Scientist: The target is a ribosomal subunit interface protein from Spirochaetota, with this sequence: MRVEIKGVHYELTEDTREFLTTKLSKLDFASDMITDLLFTLTKGKGSNDWTAEVTVNFRFGVSAHISERDYNLHEAIEKLIDRLEQKVRKEKDKIQDHHK

The starting design is an 84-residue minibinder: NDPTFLLFAAGGGFLVMIDIHPLSSDTARVEIKIVRNGKSLVKRIVIRGFKSEEELKARAERAGRDLVEAARYNPSYREIFYNN

Predicted structure:
């Protein structure tokens, strides 16, 4: 599993990287089916305007894009990871059903 | 000039973490950290002459894999990461 984190209009800090990578442990159950996680963390024009986005690439070409916005960066990341986890569980269930 | 962080597994229980800090359109400072079993090694390099962000990332990733290779086969580095 390859992870990329890019900051847009925002200098990516060690604290933010550690927060995000720590939350990725929620995906350990499916790490063998994910090829890439491509995160973008964007600072908006106003105070406390953050967008956290991820593109997840699964094995054999399945992809999804999720975006969350919040006044707080850590909240945007946390909401994003929760939705990502839900999406990954759904995709894992589909693969297991097709194996039957 | 947006900074980028890369994280990937490189086999043999190694995790590779790379911080890319562009200094100009063709030069970037890159910090590479490899981790195995709670042990780590950091290498700092400068990548020059890249023509795209994708080339920069590819060269940084290769440098990370080369560091893992050195850690697997260089006796001094191997002692850090393996129980000898």
């Amino acid at each position: 599993m390859r992870v990329e984190i890019k900051g847009v209009h925002y200098e990516l800090t060690e604290d933010t990287r550690e927060f995000l990578t720590t939350k990725l442990s929620k995906l350990d159950f499916a790490s063998d089916m994910i090829t890439d996680l491509l995160f973008t963390l964007t600072k908006g024009k106003g105070s406390n305007d953050w967008t956290a986005e991820v593109t997840v690439n699964f094995r054999f070409g399945v992809s999804a894009h999720i975006s969350e916005r919040d006044y707080n960066l850590h909240e945007a990341i946390e909401k994003l990871i929760d939705r990502l986890e839900q999406k990954v569980r759904k995709e894992k269930d589909k693969i297991q059903d097709h194996h039957k | 000039n947006d900074p980028t962080f890369l994280l990937f597994a490189a086999g043999g229980g190694f995790l590779v973490m790379i911080d890319i800090h562009p200094l100009s359109s063709d030069t970037a400072r890159v910090e590479i950290k490899i981790v195995r079993n709670g042990k780590s090694l950091v290498k700092r390099i400068v990548i020059r002459g890249f023509k795209s962000e994708e080339e920069l990332k590819a060269r940084a990733e290769r440098a990370g894999r080369d560091l893992v290779e050195a850690a697997r086969y260089n006796p001094s580095y191997r002692e850090i990461f393996y129980n000898n």

Where do they meet?

Colleague: Mainly along the target's first strand, Arg2 to Val8, with the following loop and helix nearby. The binder's first strand pairs with it, Phe5 and Leu7 making backbone hydrogen bonds to target Ile5 and Val3. From the binder's first helix, Glu53, Lys57 and Glu61 form salt bridges to target Lys6, Glu4 and Arg2, respectively. All structures and outcomes here are computed predictions, untested by experiment.

Scientist: Take that design as the template, to be replaced whenever a variant does better. After the binder change Phe5Leu, does binding go down?

Colleague: Yes, predicted binding goes down. Besides pairing through its backbone, Phe5 rests against target Ile5 and Arg17. With leucine, the binder has no reliable modelled position. Leucine offers the same backbone groups, so the loss probably comes from giving up the broad aromatic ring.

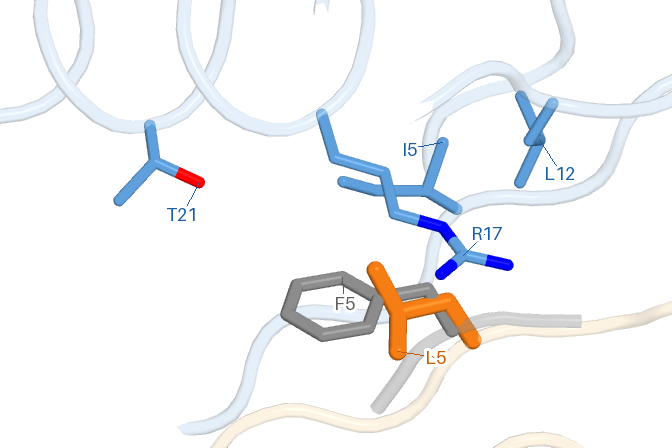
Phe5Leu is shown with the old side chain in gray, the new one in orange, and target Ile5, Leu12, Arg17 and Thr21 in blue. The close-ups each come from a single predicted structure, whose polar contacts are dashed; some don't hold up in repeat predictions, and the text doesn't count them.

Scientist: Does the binder attach better after Leu6Gln?

Colleague: No, it is predicted to attach far less well. Leu6, in the middle of the pairing strand, lies against target Glu4, and with glutamine no dependable complex emerges. Even glutamate has a nonpolar stem, which leucine may cover better than a polar amide can.

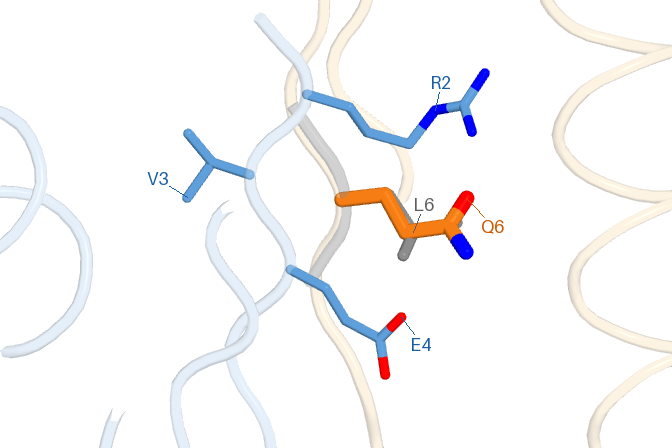
Leu6Gln is shown beside target Arg2, Val3 and Glu4.

Scientist: Would His21Asp tighten or loosen the grip?

Colleague: Neither, going by the prediction. His21, on the binder's second strand, only grazes target Glu11, and aspartate makes no lasting contact. There seems to be little to lose here, and the template stays.

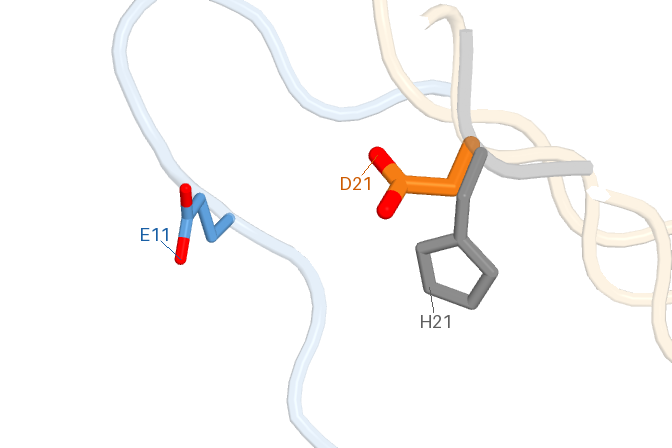
His21Asp is shown near target Glu11.

Scientist: How does Glu53Asp alter the way the binder recognises the target?

Colleague: Predicted recognition is about the same. Aspartate keeps the negative charge but is one carbon shorter, and the salt bridge to target Lys6 disappears. That suggests this particular bridge is dispensable, though the template keeps glutamate.

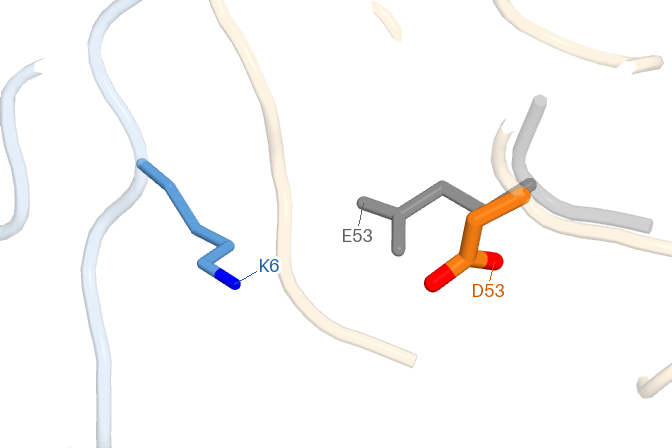
Glu53Asp is shown with target Lys6.

Scientist: With Glu53Lys and Lys57Phe together, does binding go down?

Colleague: Yes, computed binding falls sharply. The original helix residues bridge to target Lys6 and Glu4, while the variant cannot be placed with confidence. One change could set a positive charge against Lys6, and the other removes the charge that complements Glu4. Their shares of the damage can't be separated.

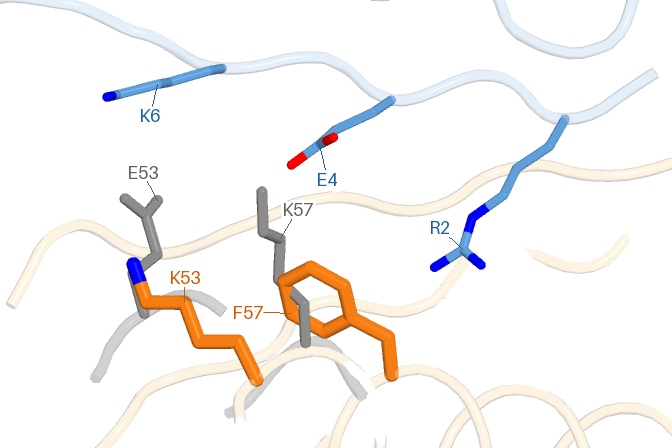
Glu53Lys and Lys57Phe are shown with target Arg2, Glu4 and Lys6.

Scientist: Does Leu6Glu make the binder attach better?

Colleague: No, it is expected to attach far less well. Leucine's contact with target Glu4 gives way to an uncertain binding arrangement. Repulsion between the acids may contribute, but neutral glutamine also does badly, so the simpler inference is that this position needs a hydrophobic side chain.

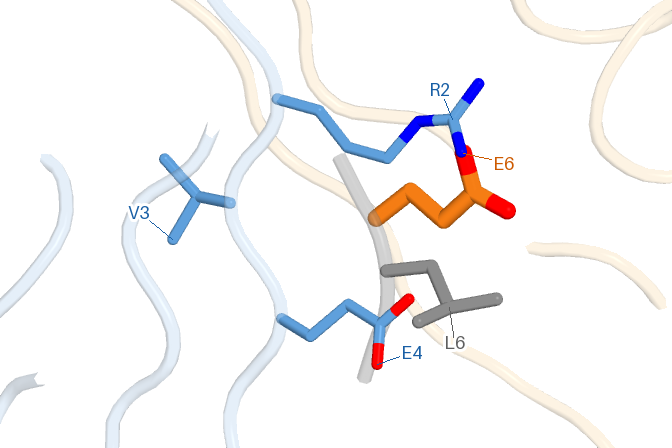
Leu6Glu is shown alongside target Arg2, Val3 and Glu4.

Scientist: Would Glu53Tyr tighten or loosen the grip?

Colleague: Loosen it, according to the prediction. Tyrosine cannot form glutamate's salt bridge to target Lys6, and the binder's placement becomes doubtful. Since aspartate loses that bridge harmlessly, the trouble may be the ring's bulk or the missing negative charge.

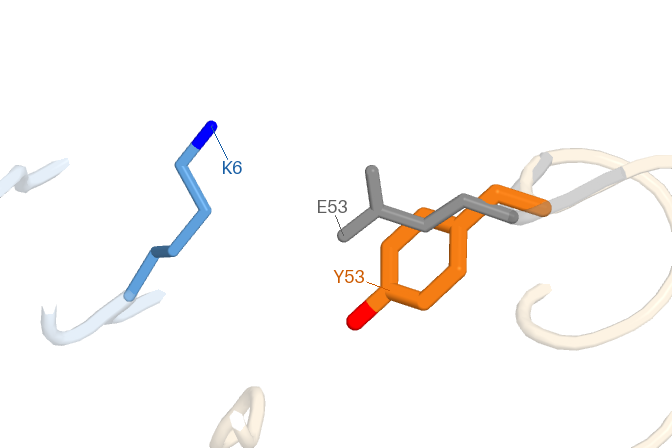
Glu53Tyr is shown near target Lys6.

Scientist: How does Asp2Ser alter recognition?

Colleague: It is essentially unchanged in the model. Asp2, in the binder's opening loop, lies against target Lys6 and Gly7. Serine still touches Lys6 and hydrogen bonds to the backbone of Gly7. It looks like an even trade between small polar residues, and Asp2 stays.

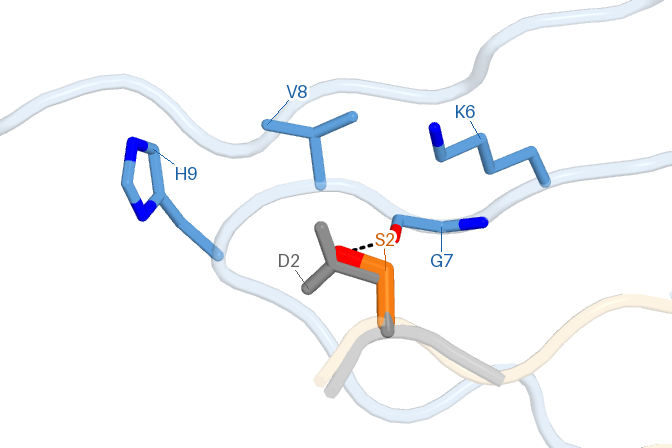
Asp2Ser is shown with target Lys6, Gly7, Val8 and His9.

Scientist: After Thr4Phe, does binding go down?

Colleague: No, predicted binding stays level. On the pairing strand, threonine touches target Glu4, whereas phenylalanine leans on target Lys6. Binder Glu61 gains packing against target Arg2, but binder Asp2 loses it against target Gly7. The gains and losses may cancel, and the change isn't kept.

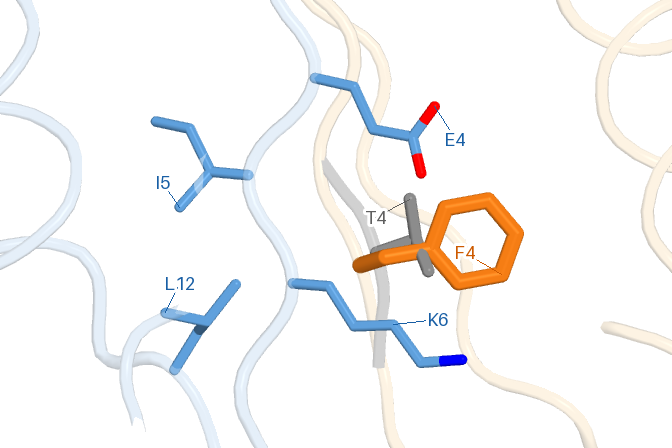
Thr4Phe is shown with target Glu4, Ile5, Lys6 and Leu12.

Scientist: Does the binder attach better with Pro75Ser?

Colleague: No, modelled attachment is about as before. The position is in the binder's second helix, where neither residue keeps contact with the target, so proline remains.

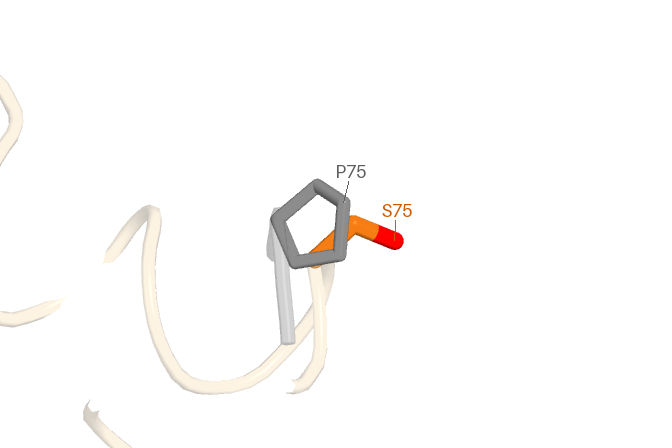
Pro75Ser is shown with no target residue close enough to draw.

Scientist: Would Asp19Pro tighten or loosen the grip?

Colleague: It is predicted to loosen it greatly. Asp19 reaches from the binder's second strand to form a salt bridge with target Arg17, and the proline variant finds no convincing fit. Proline removes the charge, but it also lacks a backbone amide hydrogen and may disrupt the binder's sheet here.

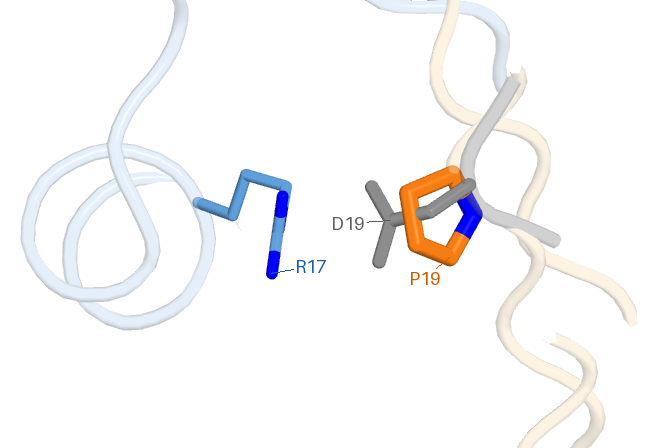
Asp19Pro is shown beside target Arg17.

Scientist: How does Ala9Pro alter recognition?

Colleague: Predicted recognition improves, and this variant becomes the template. Alanine and proline both just brush target Met1, so the contacts don't explain the gain. Proline might restrain this part of the binder's first strand in a useful shape, but that is conjecture.

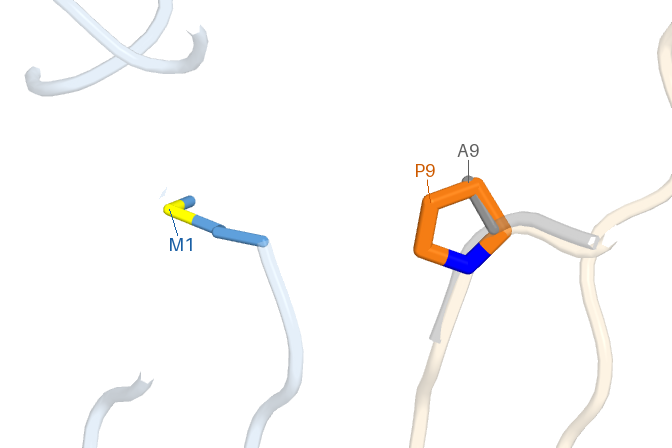
Ala9Pro is shown near target Met1.

Scientist: On that template, does binding go down after Glu61Lys?

Colleague: Yes, computed binding goes down. Glu61 pairs with target Arg2, while lysine pairs with target Glu4 instead. Binder Lys57 already serves Glu4, so the swap probably duplicates one partnership while depriving Arg2 of its own.

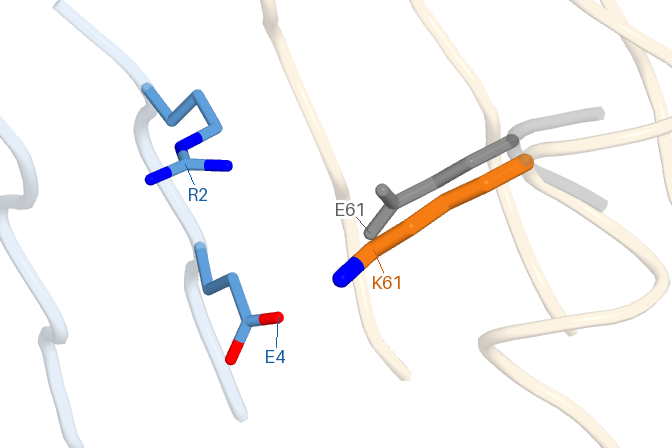
Glu61Lys is shown with target Arg2 and Glu4.

Scientist: Does the binder attach better after Thr4Val?

Colleague: Yes, it is predicted to attach better, and Val4 joins Pro9 in the template. Threonine contacts target Glu4, while valine lies against both Glu4 and Lys6. It keeps the branched shape that suits a strand and replaces a hydroxyl with a methyl, which plausibly fits the nonpolar stems of those residues. Phenylalanine, by comparison, only trades one neighbour for the other.

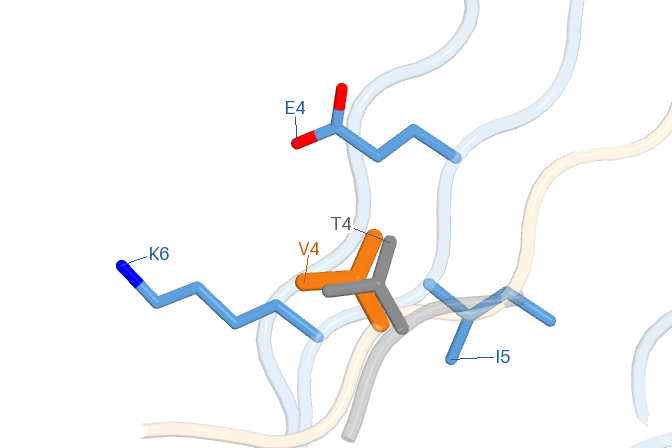
Thr4Val is shown beside target Glu4, Ile5 and Lys6.

Scientist: Would Pro3Thr together with Asp19Phe tighten or loosen the grip?

Colleague: Tighten it greatly, in the prediction, and both enter the template. In the preceding template, binder Pro3 has a backbone hydrogen bond with target Gly7. Threonine keeps it, nestles against target Glu11 and Leu12, and hydrogen bonds to the Leu12 backbone. Phe19 gives up aspartate's salt bridge and lies against target Arg17 and Leu12.

Both new residues thus converge on Leu12, probably covering hydrophobic surface, though neither can be credited alone. Evidently the Arg17 bridge can be spared in this pairing, which supports a backbone explanation for Asp19Pro.

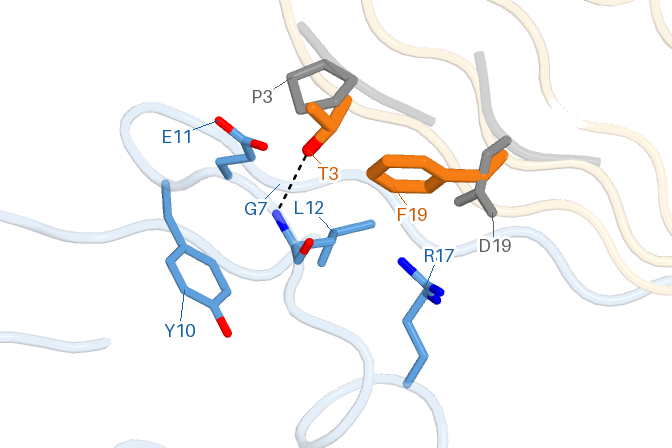
Pro3Thr and Asp19Phe are shown with target Gly7, Tyr10, Glu11, Leu12 and Arg17.

Scientist: How does Asp2Glu alter recognition?

Colleague: Modelled recognition worsens. Asp2 now fits against target Lys6, Gly7 and Val8. The longer glutamate keeps only Lys6, adding a salt bridge to it, while binder His21 gains a hydrogen bond to target Glu11. Those polar gains apparently don't repay the loss of a close fit along the strand.

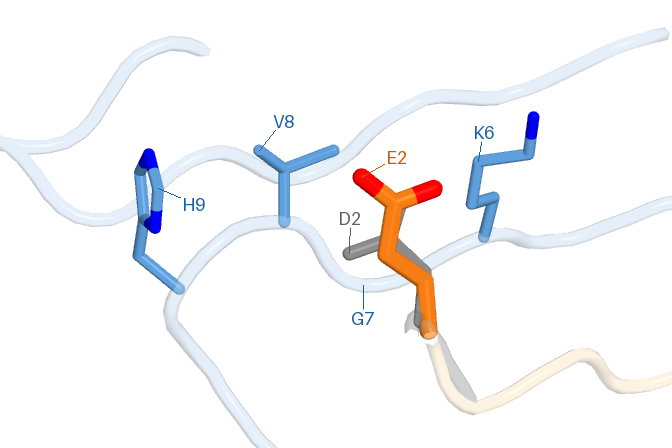
Asp2Glu is shown with target Lys6, Gly7, Val8 and His9.

Scientist: After Glu53Leu and Glu61Arg together, does binding go down?

Colleague: Yes, predicted binding drops steeply. Leu53 hardly reaches target Lys6, glutamate's former salt bridge partner. Arg61 bridges to target Glu4 but puts its positive charge near target Arg2, turning an attraction into a likely repulsion. Elsewhere, binder Thr3 and Phe19 lose their packing against target Leu12, and binder Val4 against target Glu4, although binder His21 gains a hydrogen bond to target Glu11. The disturbance spreads across the interface and can't be assigned to either change alone.

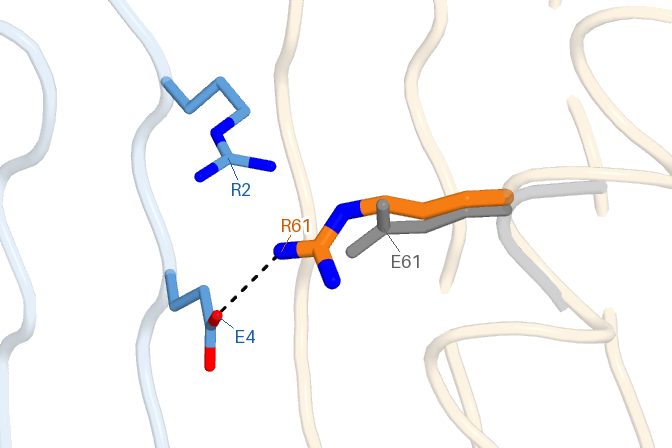
Glu61Arg is shown beside target Arg2 and Glu4.

Scientist: Does the binder attach better with Thr3Ser?

Colleague: No, it is expected to attach less well. Serine preserves the hydrogen bonds to the backbones of target Gly7 and Leu12, but loses the packing against target Glu11 and Leu12. Binder Val4 also comes away from target Lys6. Serine lacks only threonine's methyl group, so that small nonpolar piece appears to matter.

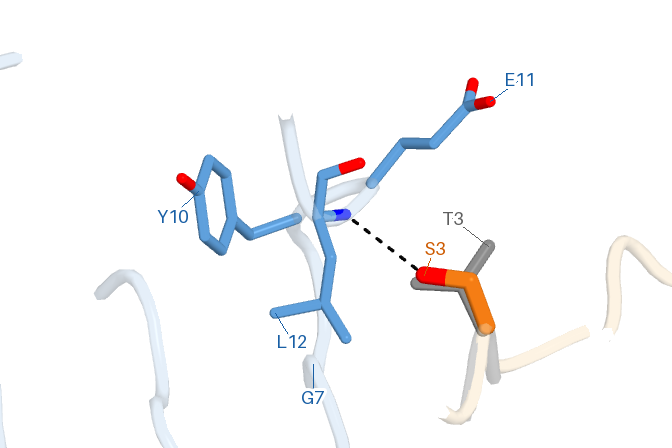
Thr3Ser is shown with target Gly7, Tyr10, Glu11 and Leu12.

Scientist: Which design comes out best overall?

Colleague: The template carrying Pro3Thr, Thr4Val, Ala9Pro and Asp19Phe. It is predicted to bind far better than the starting design, with a confidently modelled interface. Its sequence is: NDTVFLLFPAGGGFLVMIFIHPLSSDTARVEIKIVRNGKSLVKRIVIRGFKSEEELKARAERAGRDLVEAARYNPSYREIFYNN

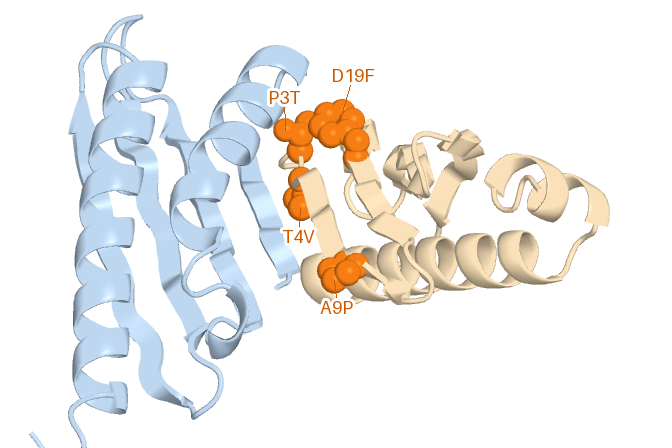
The final complex is shown with the target in pale blue, the binder in pale orange, and the side chains that differ from the start as orange spheres.

Scientist: What does this target want from a binder?

Colleague: The predictions favor a strand that pairs with the backbone of target Val3 and Ile5 and carries hydrophobic side chains. That means valine at binder position 4, an aromatic ring at 5 and leucine at 6. Binder Leu7 and Phe8 also make contact, though neither is varied, and proline at 9 helps for unclear reasons.

Beside that strand, they favor a short polar residue at binder position 2, and threonine at 3 together with phenylalanine at 19 around target Leu12. On the binder's helix, they favor negative, positive and negative charges at 53, 57 and 61, facing target Lys6, Glu4 and Arg2. Either acid serves at 53, and Lys57 is never varied alone.

The things to avoid in the binder are polar residues at 6, leucine at 5, proline at 19, a longer acid at 2, losing the methyl at 3, tyrosine at 53, and a positive charge at 61 facing target Arg2.